Client: My binder has to settle on a bacterial protein surface where acidic, basic and greasy side chains sit close together, so a group that suits one neighbor may offend the next. The target is a DUF4336 domain-containing protein, and the binder is a nanobody.
Target sequence: MAQLTPFGPGLWLLAAPLKMLGLQLGTRMTVIRLDDGSVVLHSPVVIDDTLAKEIEAIGPVRHIIAPNTFHHLYVGSARDHWPEARVYGPEALKKKRPDLRLDTYLNENADLPFASELQPVTIDGTLFHETVLVHKATKTLVSSDLLENFPDCDHLLTRIYLKVNGVYGKPGWSRILRLAYRDHKAARASMNRLLALDFDRVILAHGVPVERDAHDVIEASYKFLDS
Starting binder sequence: QVQLVESGGGLVQVGGSLRLSCVVSGSIPSRNVMGWYRQAPGKRREMVADINDNGNPNYAGSVKGRFTISRDNAKKTSYLQMNNVKPEDTGVYYCRLWSGGSYWGQGTQVTVSS

Predicted structure:
Amino acid sequence: MAQLTPFGPGLWLLAAPLKMLGLQLGTRMTVIRLDDGSVVLHSPVVIDDTLAKEIEAIGPVRHIIAPNTFHHLYVGSARDHWPEARVYGPEALKKKRPDLRLDTYLNENADLPFASELQPVTIDGTLFHETVLVHKATKTLVSSDLLENFPDCDHLLTRIYLKVNGVYGKPGWSRILRLAYRDHKAARASMNRLLALDFDRVILAHGVPVERDAHDVIEASYKFLDS
Amino acid sequence: QVQLVESGGGLVQVGGSLRLSCVVSGSIPSRNVMGWYRQAPGKRREMVADINDNGNPNYAGSVKGRFTISRDNAKKTSYLQMNNVKPEDTGVYYCRLWSGGSYWGQGTQVTVSS
């Protein structure tokens, strides 16, 4: 049984379990095939030999991305399978993961070999240090910690947390995570740049991807930066 | 092919007013951000204000309440109205167009004198 789920031309997803402080929030890897046939792994999950073979059937892995200072846990495991792949992550990750060699610092100004296909935007003014990527061919925003969407949740504690934070039953950005937005003016400037890009779908780490009207959903979710 | 031309810079007295303009030539996507940045000698370029294609502005804290950004989409022009200027407002002012990449103007000097 294939583990990867297709998500339009050149995109595949794999959700995996993840607990954070007793909350069952999950996580997600995005697999991206570039026009040259090489593969990008965004926010890797645990990769066993079966999954590695499934990924290799898509193409050679050349790029491994830690998109922020929180979604880096399995980048080392991914690198063990593909030691020649380049590893990308925010400079701020260097202090948190000194064991992880970053080959290229990830930001919107970096000289990235995939930038013509994956438009980077760095969300400034936050503790996440996230750079998101717009996959131009499918109008899909590839993110980790920019939006949450839990239409349902079986775990009682997690459901209560999601309801209190306003991200249960509808997509949004949780009220508690807004506290990580330390400079609203810088973050608003970054969101304005992101919202000037063309996308209508969003991939996220925690919850279910938003497959339509994602531009409007992101715009609405970030109105809190204006007060 | 996309070019940005600033105008309106010059000498202004403390507490005075100055209006900067930036005209964009060439074809640009309808979704974009127009902005103004400034650079004082020996300092990094900093954001002053930006405005999206819907006309929603965003200001640096140092200029909020004193400066107003606006745009005219038909003329492909952004404006920065600088009121109650201070000596720290002195610098080279650059306009920026962002539409998946950045285009920058050549800059216009603003000098605030006492």
């Amino acid at each position: 049984m294939a583990q990867l789920t297709p998500f339009g031309p050149g995109l595949w997803l794999l959700a995996a379990p993840l607990k954070m402080l007793g909350l069952q929030l999950g996580t997600r890897m995005t697999v991206i095939r570039l026009d040259d046939g090489s593969v990008v792994l965004h926010s890797p999950v645990v990769i066993d030999d079966t999954l590695a073979k499934e990924i290799e059937a898509i193409g050679p892995v050349r790029h491994i991305i830690a998109p922020n200072t929180f979604h880096h846990l399995y980048v080392g495991s991914a690198r063990d399978h593909w030691p020649e792949a380049r590893v990308y992550g925010p400079e701020a990750l260097k202090k948190k993961r000194p064991d992880l060699r970053l080959d290229t610092y990830l930001n919107e100004n970096a000289d990235l070999p995939f930038a013509s296909e994956l438009q980077p935007v760095t969300i400034d003014g936050t503790l996440f240090h996230e750079t998101v990527l717009v996959h131009k061919a499918t109008k899909t925003l590839v993110s980790s910690d920019l939006l949450e969407n839990f239409p349902d949740c079986d775990h009682l504690l997690t459901r209560i947390y999601l309801k209190v934070n306003g991200v249960y039953g509808k997509p949004g950005w949780s009220r508690i995570l807004r506290l990580a937005y330390r400079d609203h003016k810088a973050a608003r400037a970054s969101m304005n740049r992101l919202l000037a890009l063309d996308f209508d779908r969003v991939i996220l780490a925690h919850g279910v991807p938003v497959e339509r009207d994602a531009h409007d959903v992101i715009e609405a979710s970030y109105k809190f930066l204006d007060s | 092919q996309v070019q940005l031309v600033e105008s309106g810079g010059g000498l202004v007295q403390v507490g005075g007013s100055l209006r900067l303009s930036c005209v964009v030539s060439g074809s640009i996507p309808s979704r974009n951000v127009m902005g103004w940045y400034r650079q004082a000698p020996g300092k990094r370029r900093e954001m002053v204000a930006d405005i999206n294609d819907n006309g929603n502005p965003n200001y640096a804290g140092s200029v909020k309440g004193r400066f107003t950004i606006s745009r005219d989409n038909a003329k492909k022009t952004s404006y920065l109205q600088m009121n109650n200027v201070k000596p720290e407002d002195t610098g080279v002012y650059y306009c920026r167009l962002w539409s998946g990449g950045s285009y920058w103007g050549q800059g216009t000097q603003v000098t605030v004198s006492s």

Consultant: Number both chains straight through from their first residue. On the target, Glu108 and Glu219 carry negative charge, Lys185 and Arg193 carry positive charge, and Leu195, Ala196 and Leu197 supply a nonpolar strip between them. Everything here, structures and binding outcomes alike, is computed; no assay stands behind it.

Client: Start with Arg31 in CDR1. What verdict would you give R31S for binding the target?

Consultant: Unfavorable; predicted binding goes down sharply, and the starting design stays the running best. Arg31 packs against the target's Ala196 and His215 and hydrogen-bonds to the backbone of Leu197. With Ser31, the model can no longer place the binder with confidence. A likely reason is size: serine is too short to replace arginine's reach.

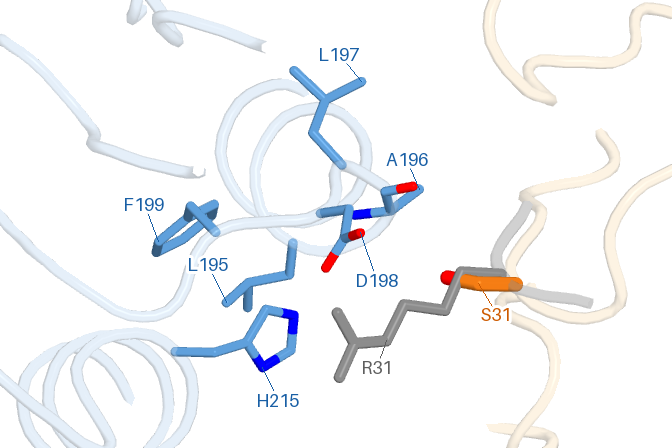
Close-up of R31S, the variant laid onto the earlier design's pose, with the old side chain gray, the new one orange, and target residues including Ala196, Leu197 and His215 blue. Throughout, dashed lines are the polar contacts of just the one model drawn; a bond that most other predictions lack is treated as absent in the text.

Client: Now CDR3, where Trp98 sits. Suppose W98Y were introduced into the binder. What would happen to its binding?

Consultant: It would likely improve, and by a large margin, so W98Y is carried forward as the new running best. Trp98 only packs against the target's Arg193. Tyr98 keeps that contact, adds Glu108 and Leu197, and hydrogen-bonds to Glu108. The binder also resettles: Arg31 gains a salt bridge with Glu219 and packing on Leu195, and Val33 gains Arg193, while Asp50 and Asn58 give up their contacts with Asn192, Lys185 and Arg188. Tyrosine probably suits this spot because it is aromatic yet carries a polar hydroxyl.

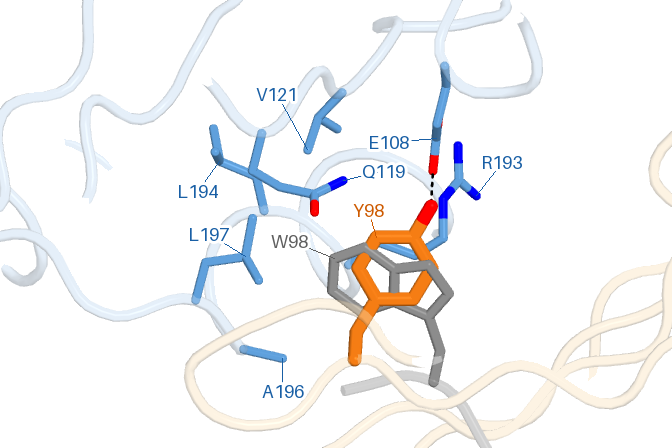
Close-up of W98Y, with target residues including Glu108, Arg193 and Leu197.

Client: Next, Asp53 in CDR2 of that running best. What's the effect of D53N on binding to the target?

Consultant: Neutral, by prediction, so the running best stands. Neither Asp53 nor Asn53 makes a steady contact with the target. Removing a negative charge here seems to matter little, as might be expected of a side chain that isn't engaged.

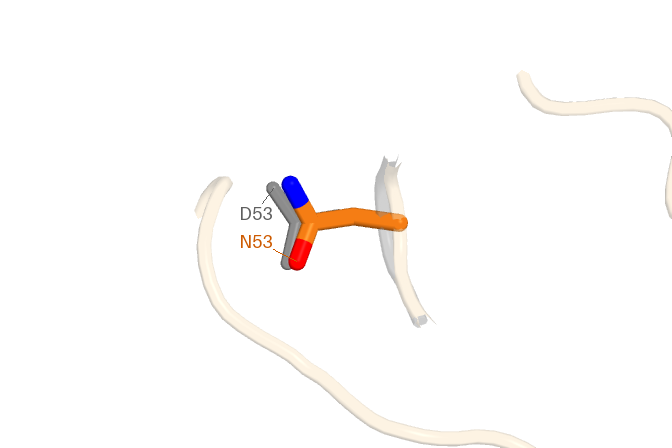
Close-up of D53N, where no target residue is close enough to be drawn.

Client: One position back in CDR2 is Asn52. What verdict would you give N52K for binding the target?

Consultant: Unfavorable; predicted binding goes down, and N52K is dropped. Asn52 makes only marginal contact with the target's Asn192. Lys52 packs there and forms a salt bridge with Glu219, but the binder shifts. Arg31 loses Glu219 and Leu195, and Val33 loses Arg193. Met47 and Asp50 gain packing on Ala189, and Asp50 a hydrogen bond to Asn192. The new salt bridge probably just replaces Arg31's, at the cost of other contacts.

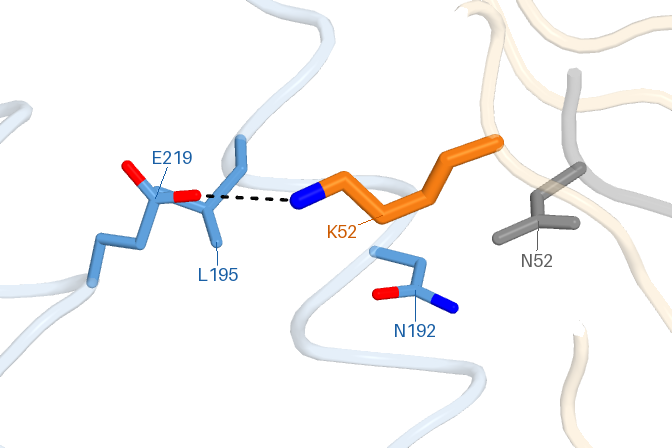
Close-up of N52K, with target residues Asn192, Leu195 and Glu219.

Client: Back to CDR3, at Gly100. Suppose G100F were introduced into the binder. What would happen to its binding?

Consultant: It would probably weaken, so the running best keeps its glycine. Gly100 pairs backbone to backbone with the target's Ala196 and Asp198. Phe100 keeps the Ala196 pairing but loses the one with Asp198, against which its ring now packs. A nonpolar ring beside a charged residue is probably a poor exchange for that hydrogen bond.

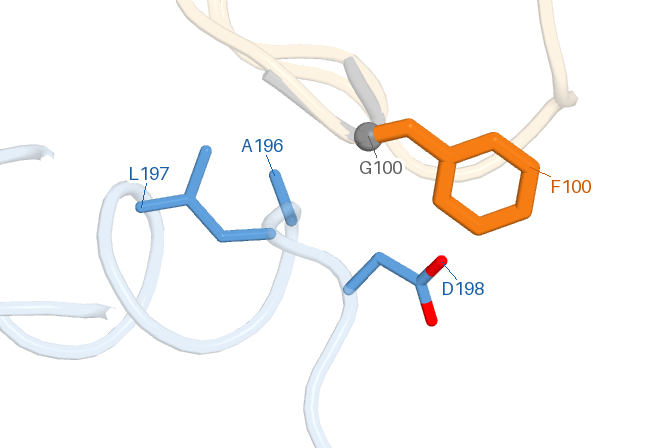
Close-up of G100F, with target residues Ala196, Leu197 and Asp198.

Client: Position 98 again, this time with a charge. What's the effect of Y98R on binding to the target?

Consultant: Negative, and strongly so in the predictions; Tyr98 stays in the running best. Tyr98 hydrogen-bonds to Glu108 and packs on Glu108, Arg193 and Leu197. With Arg98, no dependable placement emerges. Glu108 might welcome a positive charge, but Arg193 is positive too, and repulsion there may be part of the trouble.

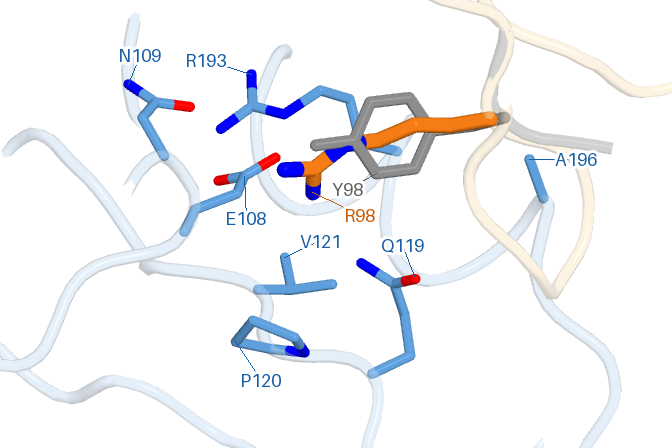
Close-up of Y98R, the variant laid onto the earlier design's pose, with target residues including Glu108 and Arg193.

Client: Val33, in CDR1, is small and nonpolar. What verdict would you give V33R for binding the target?

Consultant: Unfavorable; predicted binding goes down sharply, and valine is retained. Val33 packs against the target's Asn192 and Arg193. The model finds no reliable arrangement for the Arg33 candidate. The new side chain is much larger and brings a positive charge toward Arg193, and either could be to blame.

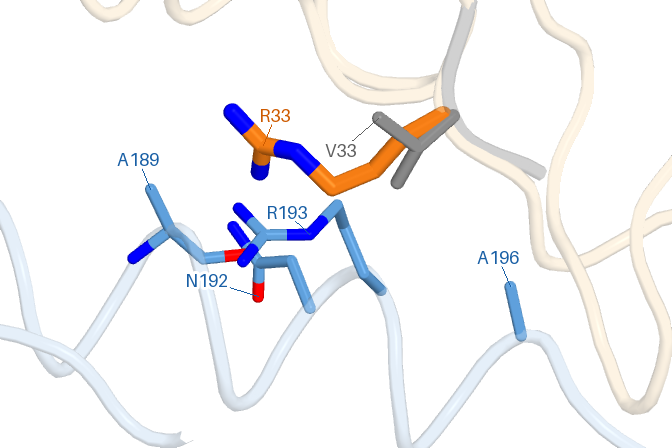
Close-up of V33R, the variant laid onto the earlier design's pose, with target residues including Asn192 and Arg193.

Client: Return to Gly100 with a smaller, polar replacement. Suppose G100N were introduced into the binder. What would happen to its binding?

Consultant: It would probably weaken, and by a wide margin; the running best is unchanged. Gly100's backbone pairings with Ala196 and Asp198 disappear, and the backbone of Asn100 bonds to the target's Lys136 instead. The whole binder moves. Arg31 loses Glu219 and Leu195, and Val33 loses Arg193. In return, Asn58 and Tyr98 bond to the backbones of Lys185 and Pro120, but Arg96 ends up near the like-charged Arg193. Any side chain at position 100 may be hard to fit while keeping both pairings.

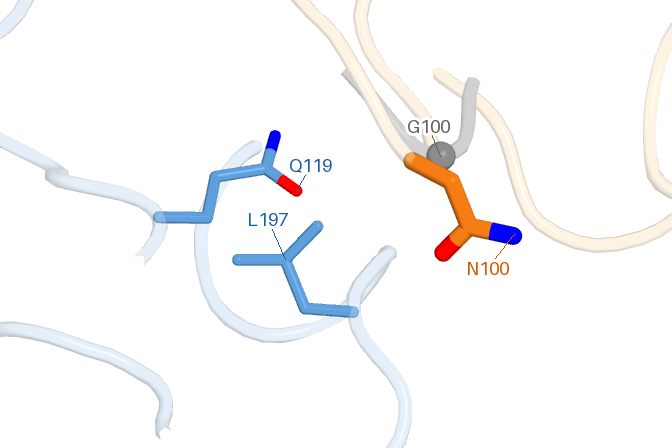
Close-up of G100N, the old binder laid onto the new pose, with target residues Gln119 and Leu197.

Client: Pro29 lies near the start of CDR1. What's the effect of P29S on binding to the target?

Consultant: Positive, by prediction, so P29S joins W98Y in the running best. Neither Pro29 nor Ser29 has a steady contact with the target, so the contacts don't explain the gain. Serine leaves the backbone freer than proline does, which might help the loop, but that is a guess.

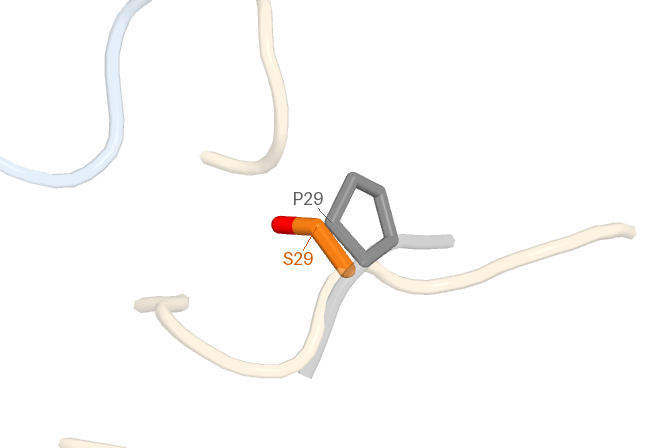
Close-up of P29S, where no target residue is close enough to be drawn.

Client: With both mutations in place, consider Met34, also in CDR1. What verdict would you give M34L for binding the target?

Consultant: Neutral; predicted binding is flat, and methionine stays. Neither side chain steadily touches the target. Methionine and leucine are both nonpolar and similar in size, so a small effect is unsurprising.

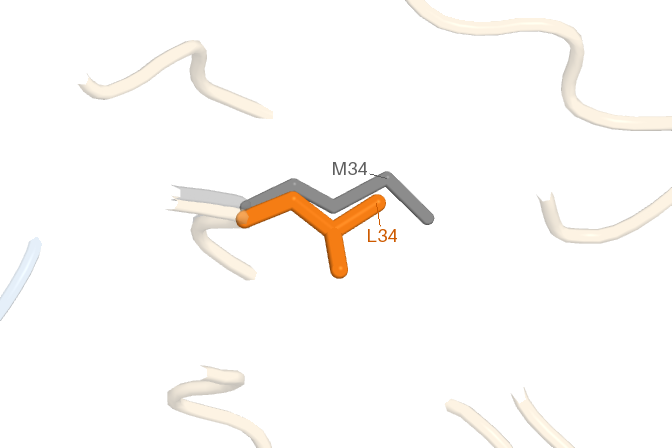
Close-up of M34L, where no target residue is close enough to be drawn.

Client: Gly101 follows the CDR3 glycine we have already discussed. Suppose G101M were introduced into the binder. What would happen to its binding?

Consultant: Probably little change at all, so the running best stands. Gly101 only grazes the target's Leu197. Met101 packs on Lys136 instead, and Arg31 picks up His215. These extra contacts bring no predicted benefit, perhaps because a nonpolar side chain gains little from a charged lysine.

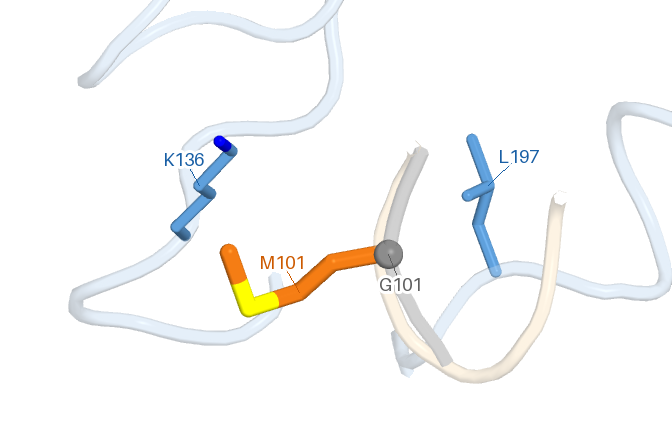
Close-up of G101M, with target residues Lys136 and Leu197.

Client: Asn52 once more, now with an acid. What's the effect of N52D on binding to the target?

Consultant: Neutral, in the predictions, and Asn52 is kept. Its slight contact with the target's Asn192 becomes a hydrogen bond from Asp52. Asn192 is uncharged, so the new negative charge has no opposite partner there, which may be why the bond adds so little.

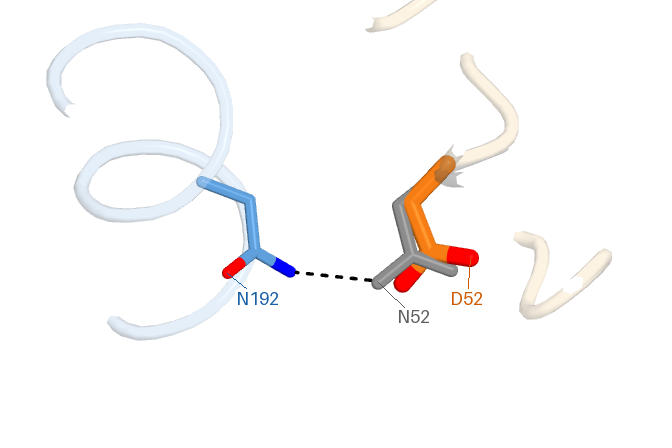
Close-up of N52D, with target residue Asn192.

Client: Ser102 sits near the end of CDR3. What verdict would you give S102A for binding the target?

Consultant: Neutral; predicted binding is flat, and serine remains. Ser102 and Ala102 both pack against the target's Gln119, so the hydroxyl seems dispensable. Arg96 loses its hydrogen bond to Asn109 in this candidate, apparently without much cost.

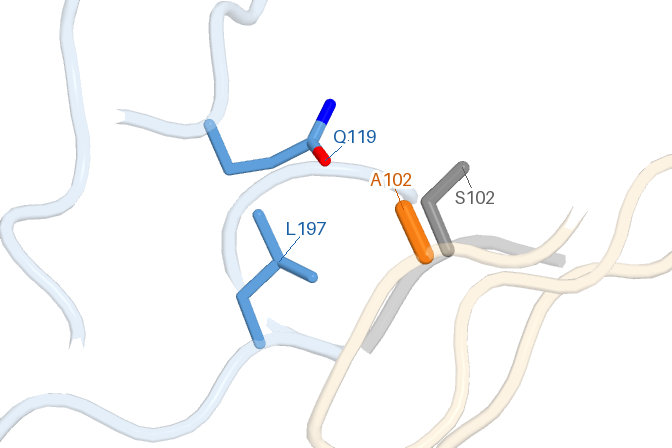
Close-up of S102A, with target residues Gln119 and Leu197.

Client: Try an uncharged but bulky group at position 33. Suppose V33Y were introduced into the binder. What would happen to its binding?

Consultant: It would probably weaken, and severely; Val33 stays. Valine's packing on Asn192 and Arg193 is not replaced by any arrangement the model trusts. Since Tyr33 carries no charge, repulsion can't be the reason here. Size is the simplest explanation that covers both Tyr33 and Arg33.

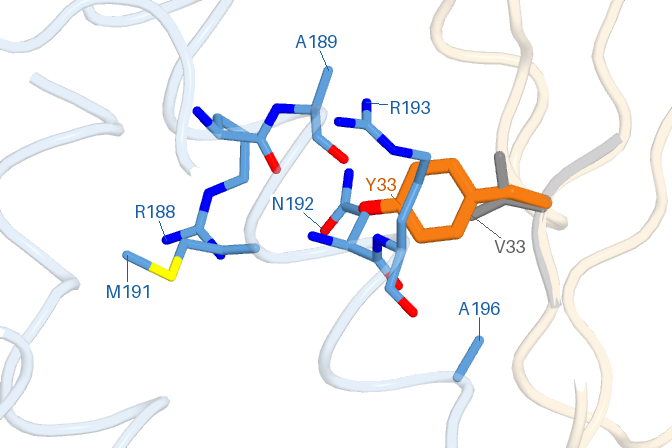
Close-up of V33Y, the variant laid onto the earlier design's pose, with target residues including Asn192 and Arg193.

Client: And Arg31 with a nonpolar replacement: what's the effect of R31L on binding to the target?

Consultant: Negative, with a large predicted loss, so Arg31 remains. It packs on the target's Leu195 and Ala196 and forms a salt bridge with Glu219. Leucine could suit the nonpolar neighbors but cannot answer Glu219's charge, and the model loses confidence in how the binder sits.

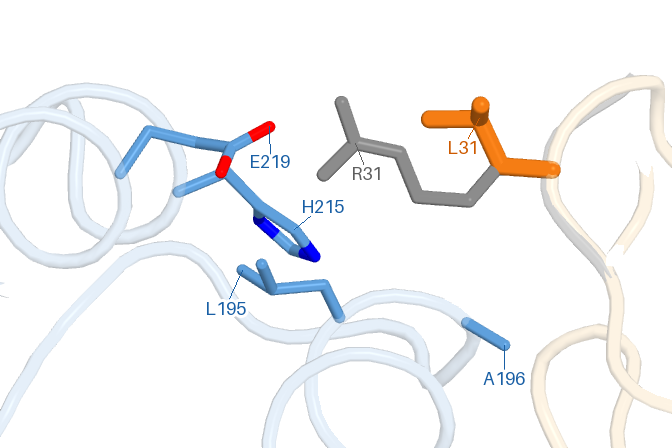
Close-up of R31L, the variant laid onto the earlier design's pose, with target residues including Leu195, Ala196 and Glu219.

Client: Which design does that leave as the overall best?

Consultant: The starting nanobody with W98Y and P29S, predicted to bind far better than the original.
Final binder sequence: QVQLVESGGGLVQVGGSLRLSCVVSGSISSRNVMGWYRQAPGKRREMVADINDNGNPNYAGSVKGRFTISRDNAKKTSYLQMNNVKPEDTGVYYCRLYSGGSYWGQGTQVTVSS

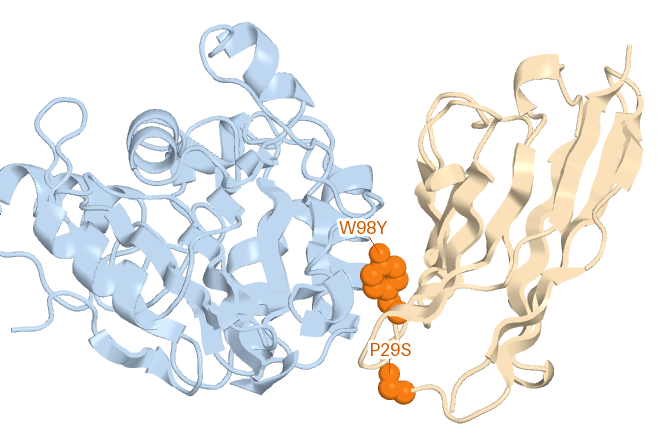
The whole final complex, target pale blue and binder pale orange, with the side chains that differ from the start shown as orange spheres.

Client: So what does this target want from a binder?

Consultant: The predictions favor four anchors. Position 31 wants a long, positively charged side chain that can reach Glu219 while lying along Leu195 and Ala196; serine and leucine both fail there. Position 33 wants something small and nonpolar against Asn192 and Arg193, since arginine and tyrosine are both heavily penalized. Position 98 wants an aromatic ring with a polar group, as in tyrosine, to meet Glu108, Arg193 and Leu197; tryptophan is predicted to do less well, and arginine badly. Position 100 wants glycine, whose backbone pairs with Ala196 and Asp198; phenylalanine costs some binding and asparagine much more.

Around these, the final model also shows Asp50 in a salt bridge with Arg193 and Arg44 in one with Glu91. Both match opposite charges sensibly, but neither position has been varied, so their importance is untested.

Avoid bulk at positions 33 and 100, and avoid adding positive charge near Arg193. Be wary, too, of a new salt bridge that displaces an old one, as with N52K. Positions 34, 53, 101 and 102 tolerate the single changes tried, with little predicted effect. Serine at position 29 is favored, though its contacts don't say why.